# Editing a minibinder against a bacterial DUF5615 domain-containing protein

Target sequence: MARLYANENFPFPVVVALRKLGHDVLTSQDAGNAGRAVPDEEVLKFAIAQGRILLTINRKHFIKLHRVSAKHAGIIVCTYDPDFVGQANRIAVFLQTHAPLDNELIRINRPV

Starting binder, 69 residues: QRIYPVYRILSYDPAARAYRVRQLLPPPDEIRIIAEAEFDRIDRENEAIIARLGPAAARIFPERFLRAQ

Computed backbone of the complex, before any changes:
């Protein structure tokens, strides 16, 4: 079981599917951050404070933040994939074989 | 058969505008250089798909709708 934080740009149906697979996924709404225009720096800071791997589809901002400070519990940047259950399964399989992800920036592309 | 690439991002070279990555999937596990423009193209395709969702977007990204207020 991994502890994850999904930012506002991460698809909620994938969160639901990950929770069904037994992962502890916190969302921006669960954290009280929904609708507050929270900067990406603060999103990452919150994930770090919670000891959670950050899940997002917003690549550029979080890659830049990782380069400035590489001290975190992990960042997974996904592409958008309308196969929400499939995306959740691919994330879950990756975590089973590669967690913990401390200080790692991972990009998971949709199937090609 | 569909393959889904997974990379560990190691560094970014601003002069080359390219990422140095370790390709974790598919095998082999090796270092590759991937142009930033390649990731940008994929991300633009994603944004186009999301833009065409219409009303379904609220179900998929409910927190984005709160932000639009």
């Amino acid at each position: 079981m991994a502890r994850l934080y999904a930012n506002e740009n991460f698809p909620f149906p994938v969160v639901v599917a990950l929770r069904k697979l037994g992962h502890d996924v916190l969302t921006s709404q669960d954290a009280g951050n929904a609708g507050r225009a929270v900067p990406d720096e603060e999103v990452l800071k919150f994930a770090i404070a919670q000891g959670r791997i950050l899940l997002t589809i917003n690549r550029k901002h979080f890659i830049k933040l990782h380069r400035v400070s590489a001290k975190h519990a992990g960042i997974i940047v996904c592409t958008y994939d309308p196969d929400f259950v499939g995306q959740a399964n691919r994330i879950a399989v990756f975590l089973q074989t590669h967690a913990p992800l401390d200080n790692e920036l991972i990009r998971i592309n949709r199937p090609v | 058969q569909r393959i889904y690439p997974v990379y560990r991002i190691l560094s970014y070279d601003p002069a080359a505008r390219a990422y140095r990555v370790r390709q974790l999937l598919p095998p082999p596990d090796e270092i590759r250089i991937i142009a930033e423009a390649e990731f940008d193209r994929i991300d633009r395709e994603n944004e186009a798909i999301i833009a065409r969702l219409g009303p379904a977007a609220a179900r998929i990204f409910p927190e984005r709708f709160l932000r639009a207020q």

The binder's first strand pairs with the target strand running through L105, R107 and N109. Its first helix lies against target T79 and Y80, among the basic target residues R59, K60, R107 and R110. Further along, binder I60 and F61 cover a largely nonpolar patch around target P11.

Every structure and binding effect here, however believable, is computed rather than measured. Each variant is made from, and compared with, the working design, meaning the best binder so far.

## The nonpolar patch and the first strand's edge

Problem: Binder Y12 has no steady contact, D43 forms salt bridges with target R59 and R107, and I60 and F61 cover the patch around target P11. What does Y12I+D43L+I60R+F61V do?

Solution: Computed binding goes down sharply, and the starting design stays. The variant cannot be placed reliably on the target. Lost charge pairing and poorer nonpolar packing are both plausible causes, but no single edit can be blamed.

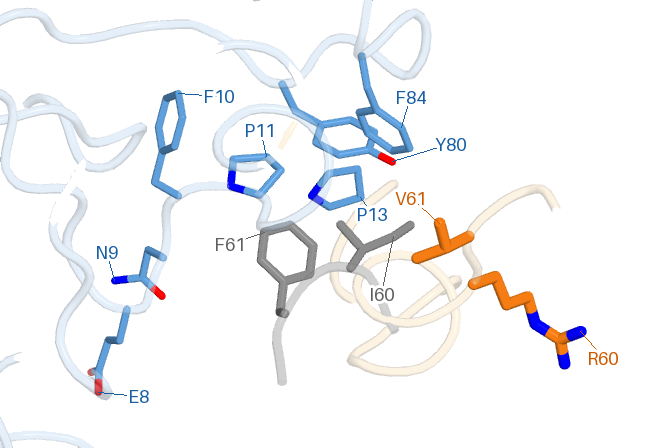
F61V+I60R is overlaid on the earlier pose near target P11, P13, Y80 and F84, with old side chains gray, new ones orange and target residues blue. Only one of the repeated predictions is pictured each time, with dashes for its possible hydrogen bonds; the description keeps to bonds found in a majority of the models.

Problem: Y12F removes the hydroxyl from a binder tyrosine with no steady partner. Does it matter?

Solution: Computed binding holds level, and the edit is dropped. The new ring only grazes target R67, suggesting little is at stake.

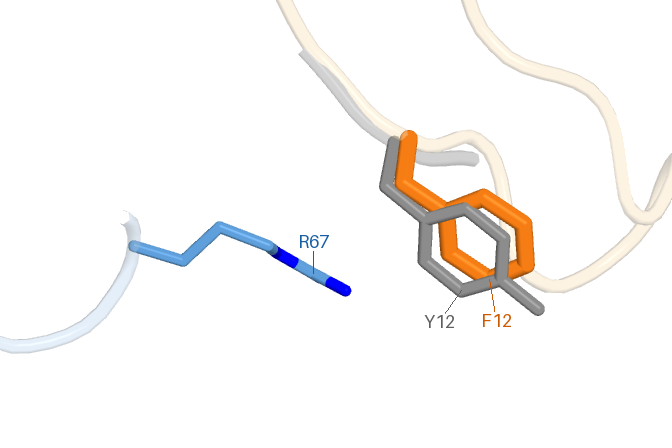
Y12F is shown beside target R67.

## The helices and their target loops

Problem: Binder I49, in the first helix, rests on target Y80. How does I49M fare?

Solution: Computed binding goes up, and I49M enters the working design. Methionine keeps target Y80 and also reaches P82 and R110, while binder N46 gains a hydrogen bond to the Y80 backbone. The longer, flexible side chain probably covers this surface better.

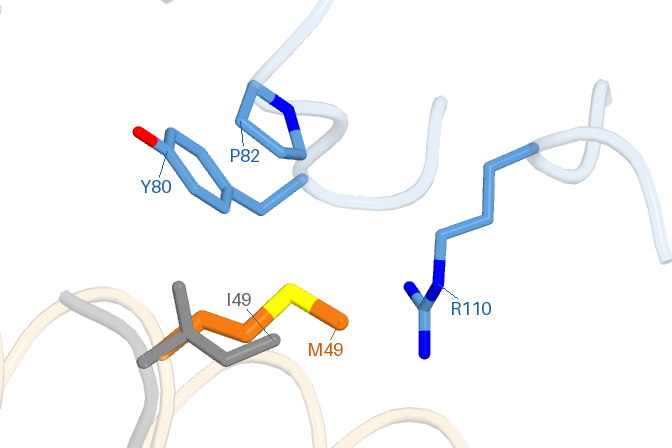
I49M is shown with target Y80, P82 and R110.

Problem: In the third helix, binder E63 touches target E8 and S28 and hydrogen-bonds to T27 and the Q29 backbone. What follows from shortening it with E63D?

Solution: There is little change in computed binding, so E63 stays. Aspartate loses target T27 but bonds to the backbones of S28, Q29 and G35, apparently an even trade.

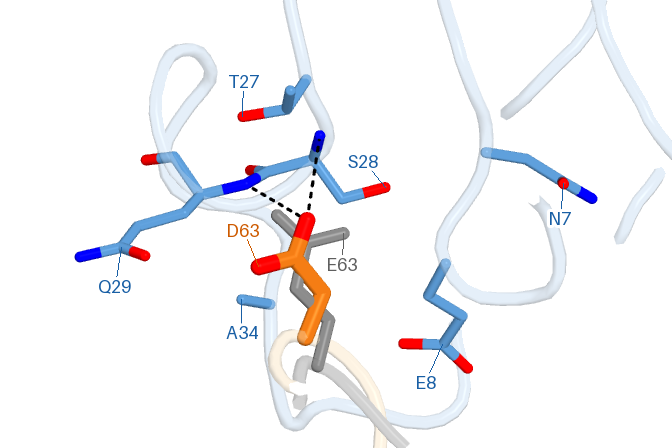
E63D appears among target E8, T27, S28, Q29 and A34.

Problem: Binder N46 lies against target T79 and Y80, hydrogen-bonding to R110 and the Y80 backbone. What does N46D bring?

Solution: Computed binding goes up, and the edit is kept. Aspartate retains the target T79 and Y80 contacts and forms salt bridges with both R59 and R110. A negative charge of nearly the same shape seems to suit these arginines, even though binder Y19, F39 and D40 lose contacts with target R59.

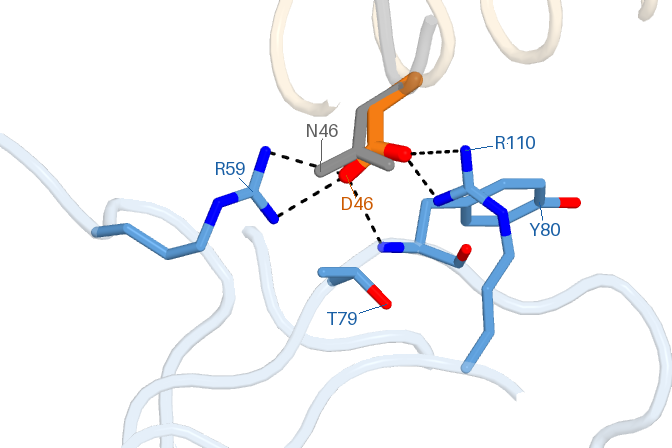
N46D is drawn with target R59, T79, Y80 and R110.

## The strands and flanking contacts

Problem: Binder L25, in the second strand, has no regular target partner. What happens with L25H?

Solution: Computed binding stays about the same, and L25 remains. Histidine finds no partner either, which likely explains the indifference.

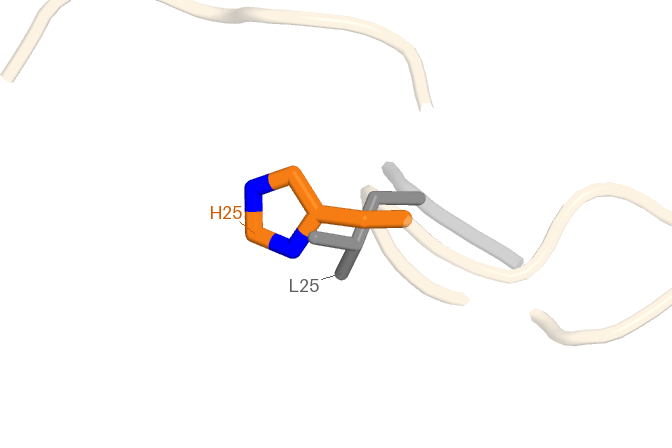
L25H is shown with no target residue near enough to draw.

Problem: Binder P5 touches target N109, and their backbones share a hydrogen bond. How does P5Q compare?

Solution: It leaves computed binding level and is set aside. Glutamine adds a side-chain hydrogen bond to target N109, which may only repay the cost of giving up bonds to water.

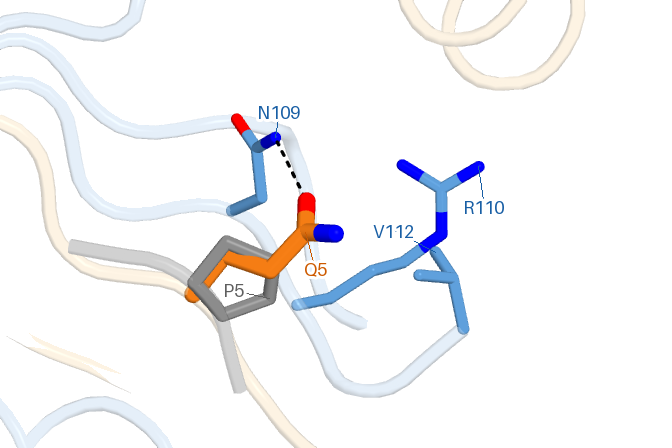
P5Q appears beside target N109, R110 and V112.

Problem: Binder Y4 rests on target R90 and P111, and binder I50 on target Y80. Binder L53 and R59 just brush target Y80 and P13, respectively. What does Y4M+I50T+L53K+R59M do?

Solution: Computed binding goes down steeply, and none of the edits is kept. Binder M4 exchanges target P111 for I108, binder T50 still meets target Y80, and binder K53 has no steady contact. Binder M59 remains marginal, while F61 loses target F10 and I57. Packing may suffer in several places, but the edits cannot be separated.

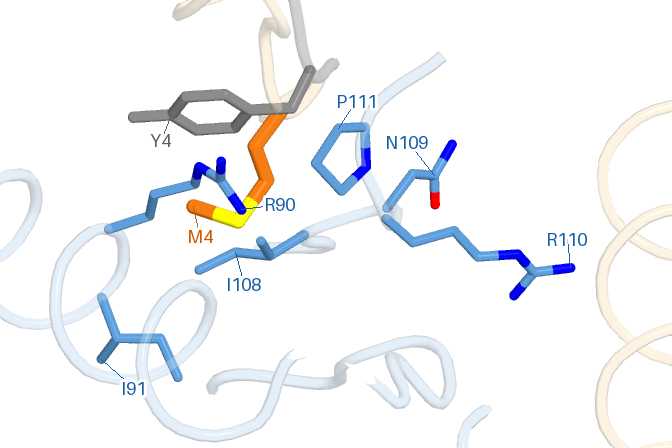
Y4M is shown near target R90, I108 and P111.

## Around target Y80 and F84

Problem: Binder I50 sits against target Y80. What if I50L moves its side-chain branch?

Solution: Computed binding goes down, so isoleucine stays. Leucine still meets target Y80, but binder I60 loses target P13 and binder D43 packs less against target R59. The altered shape may shift how the helices sit.

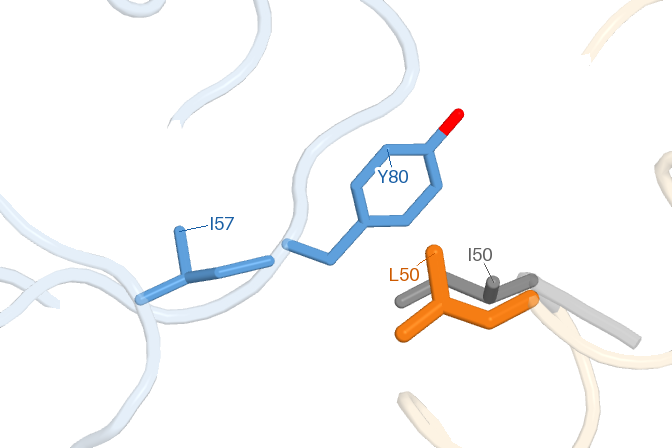
I50L is drawn with target I57 and Y80.

Problem: Binder I60 nestles against target P11, P13 and F84 and makes a backbone hydrogen bond with target F12. What comes of I60S?

Solution: The edit sends computed binding down and is discarded. Serine holds none of these contacts steadily, even the backbone bond. It is probably too small and polar to anchor this segment.

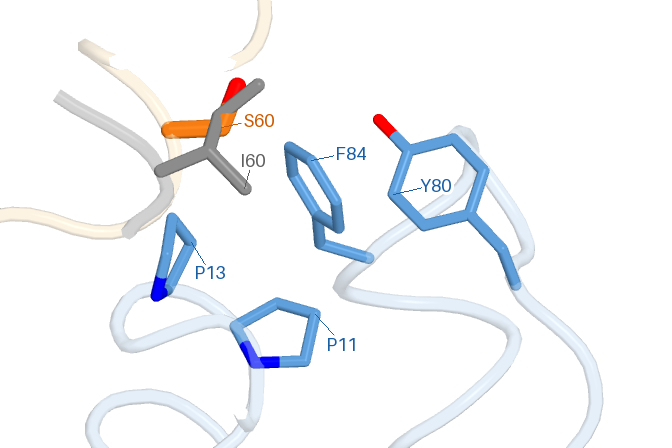
I60S appears with target P11, P13, Y80 and F84.

## The target's basic surface and adjoining strand

Problem: In the current working design, binder Y12 leans on target R67. What does Y12F do in this setting?

Solution: Computed binding hardly moves, and Y12 stays. Phenylalanine also leans on target R67, so the hydroxyl seems dispensable.

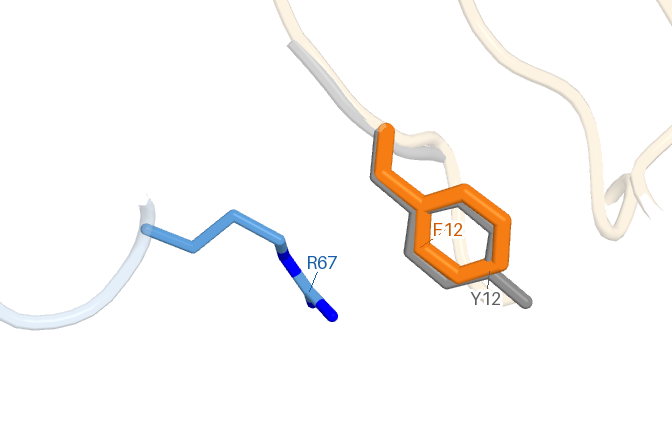
Y12F is drawn next to target R67.

Problem: Y12E replaces that same ring against target R67 with an acid. What is the effect?

Solution: Computed binding is essentially unchanged, and the edit is dropped. Glutamate forms a salt bridge with target R67 and touches I63, but binder E36 loses its bridge to target K60. Such peripheral contacts may count for little.

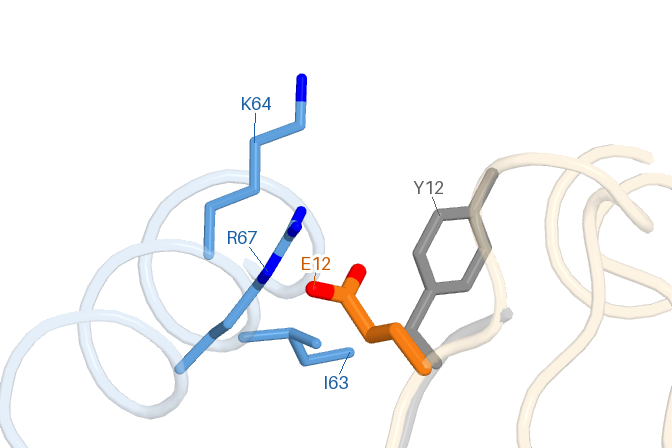
Y12E is shown with target I63, K64 and R67.

Problem: Binder D46 bridges target R59 and R110 and bonds to the Y80 backbone. How does D46H fare?

Solution: Computed binding goes far down, and D46 stays. Histidine touches target T79 and Y80 and hydrogen-bonds to R110, but both salt bridges and the backbone bond vanish. Binder I42, E45 and M49 also lose contacts. A bulkier, mostly neutral ring probably suits neither the space nor its charge.

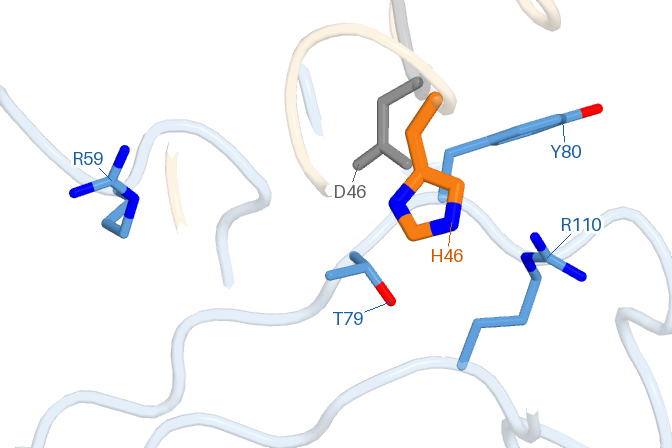
D46H appears among target R59, T79, Y80 and R110.

Problem: Binder P5 and Y7 pair with target N109 and R107, binder Y12 touches target R67, and binder D43 bridges target R59 and R107. What does P5Q+Y7F+Y12F+D43Q do?

Solution: Computed binding goes up, and all four edits join the working design. Binder Q5 adds a hydrogen bond to target N109, and binder F7 preserves the tyrosine's contacts. Binder F12 and Q43 only skim the target, with the salt bridges of position 43 gone. These contacts do not readily explain the gain. P5Q and Y12F were each neutral alone, and the other two are never isolated, so credit goes to the set.

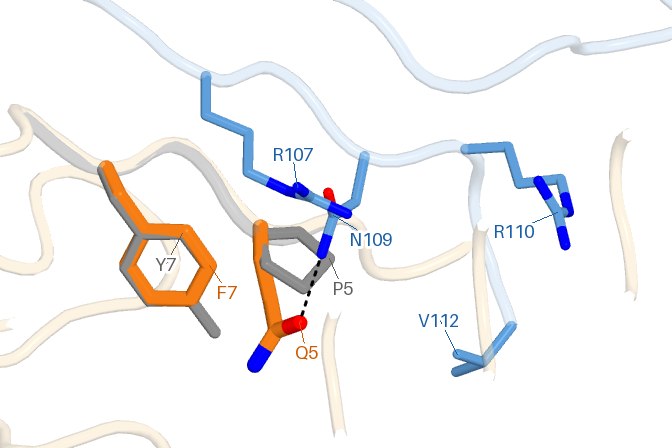
P5Q+Y7F is shown with target R107, N109, R110 and V112.

## The third helix and the interface rim

Problem: Binder F7 pairs with target R107, and binder A16 has no steady contact. Binder I60 covers target P11, P13 and F84, while binder E63 meets target E8, S28, Q29 and A34. What follows from F7Y+A16T+I60L+E63F?

Solution: Computed binding holds steady, and the working design stands. Contacts at binder positions 7 and 16 are unchanged. Binder L60 keeps the backbone bond and trades target P11 for Y80, while binder F63 lies on target F12, T27, Q29 and A34. Leucine plausibly preserves the nonpolar anchor, although opposing effects could be cancelling.

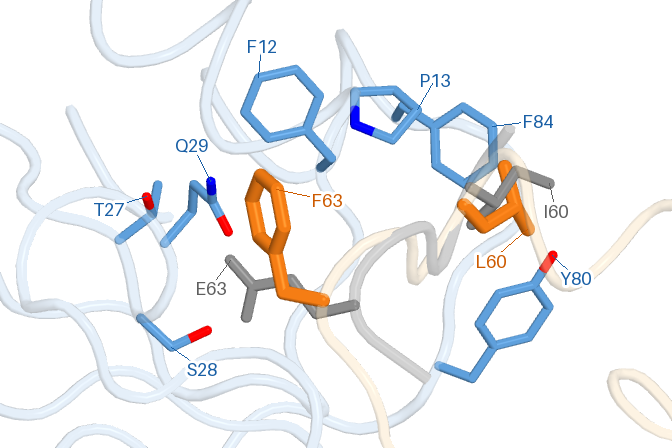
E63F+I60L is drawn with target F12, P13, T27, Q29, Y80 and F84.

Problem: Binder F65, in the third helix, makes no lasting target contact. What does F65E change?

Solution: Computed binding barely shifts, and F65 remains. Glutamate also stays clear of the target, probably why so different a side chain is tolerated.

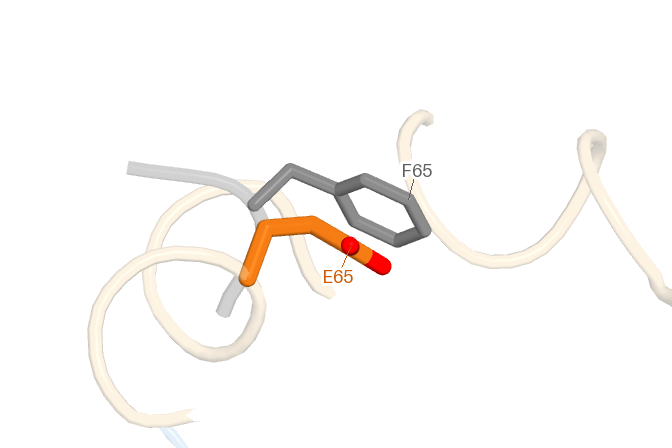
F65E appears with no target residue close enough to show.

Problem: Binder E36, in the first helix, forms a salt bridge with target K60. What happens with E36S?

Solution: Computed binding is about the same, and E36 stays. Serine loses the bridge, but binder D40 still pairs with target K60, perhaps making a second acid redundant.

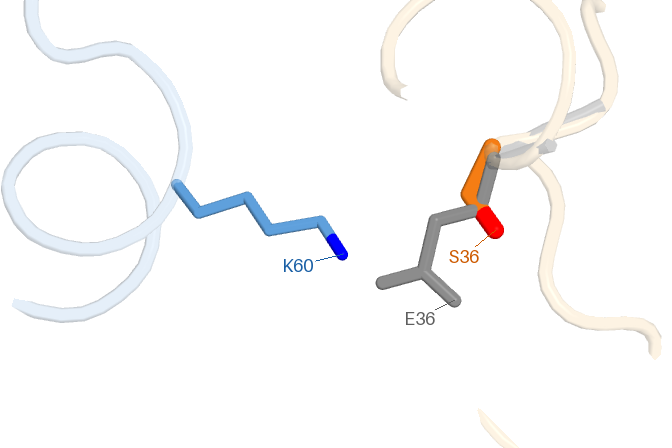
E36S is shown beside target K60.

Problem: Binder Q5 hydrogen-bonds to target N109 through both backbone and side chain. How does Q5D compare?

Solution: Computed binding remains level, so Q5 stays. Aspartate makes both kinds of bond too. Proline, glutamine and aspartate all maintain the backbone pairing, which may be what matters here.

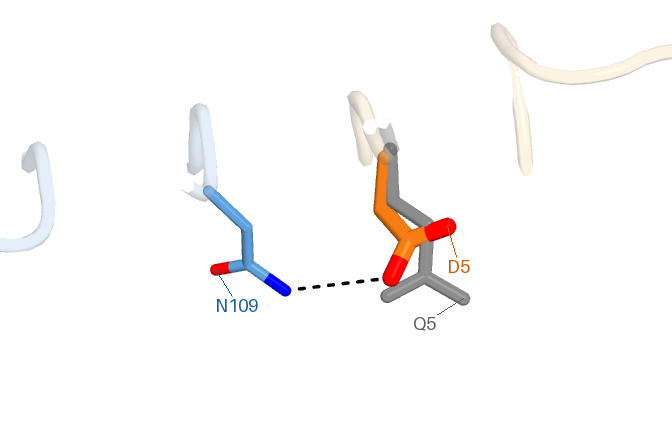
Q5D is drawn with target N109.

## The whole interface

The best design overall carries P5Q+Y7F+Y12F+D43Q+N46D+I49M. Its computed binding is far above that of the start, and its interface is predicted with confidence.

Final sequence: QRIYQVFRILSFDPAARAYRVRQLLPPPDEIRIIAEAEFDRIQREDEAMIARLGPAAARIFPERFLRAQ

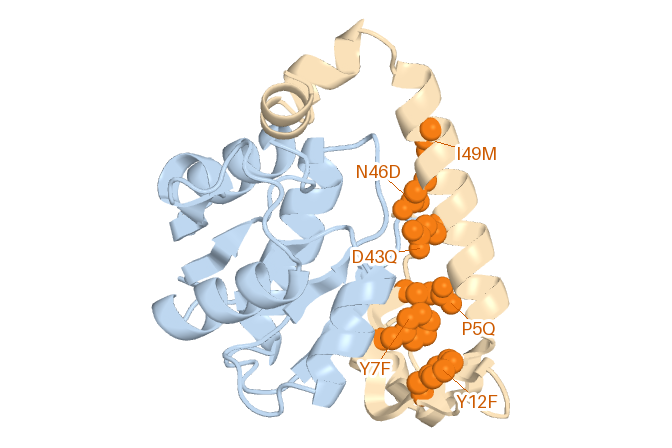
The final complex shows the target in pale blue and the binder in pale orange, with side chains that differ from the start as orange spheres.

The predictions favor a small acid at binder position 46, between target R59 and R110. Around target Y80, they favor nonpolar side chains of particular shapes: methionine over isoleucine at binder position 49, and isoleucine over leucine at 50. They also favor a sizeable nonpolar residue at binder position 60, alongside F61, whose own contribution is never isolated.

Binder positions 5, 7 and 9 pair with the target strand through their backbones, and positions 5 and 7 appear to allow some choice of side chain. Binder positions 12, 25, 36, 63 and 65 tolerate the single edits tried. For predicted binding, avoid histidine at 46 and a small polar residue at 60, and be wary of disturbing several nonpolar contacts at once.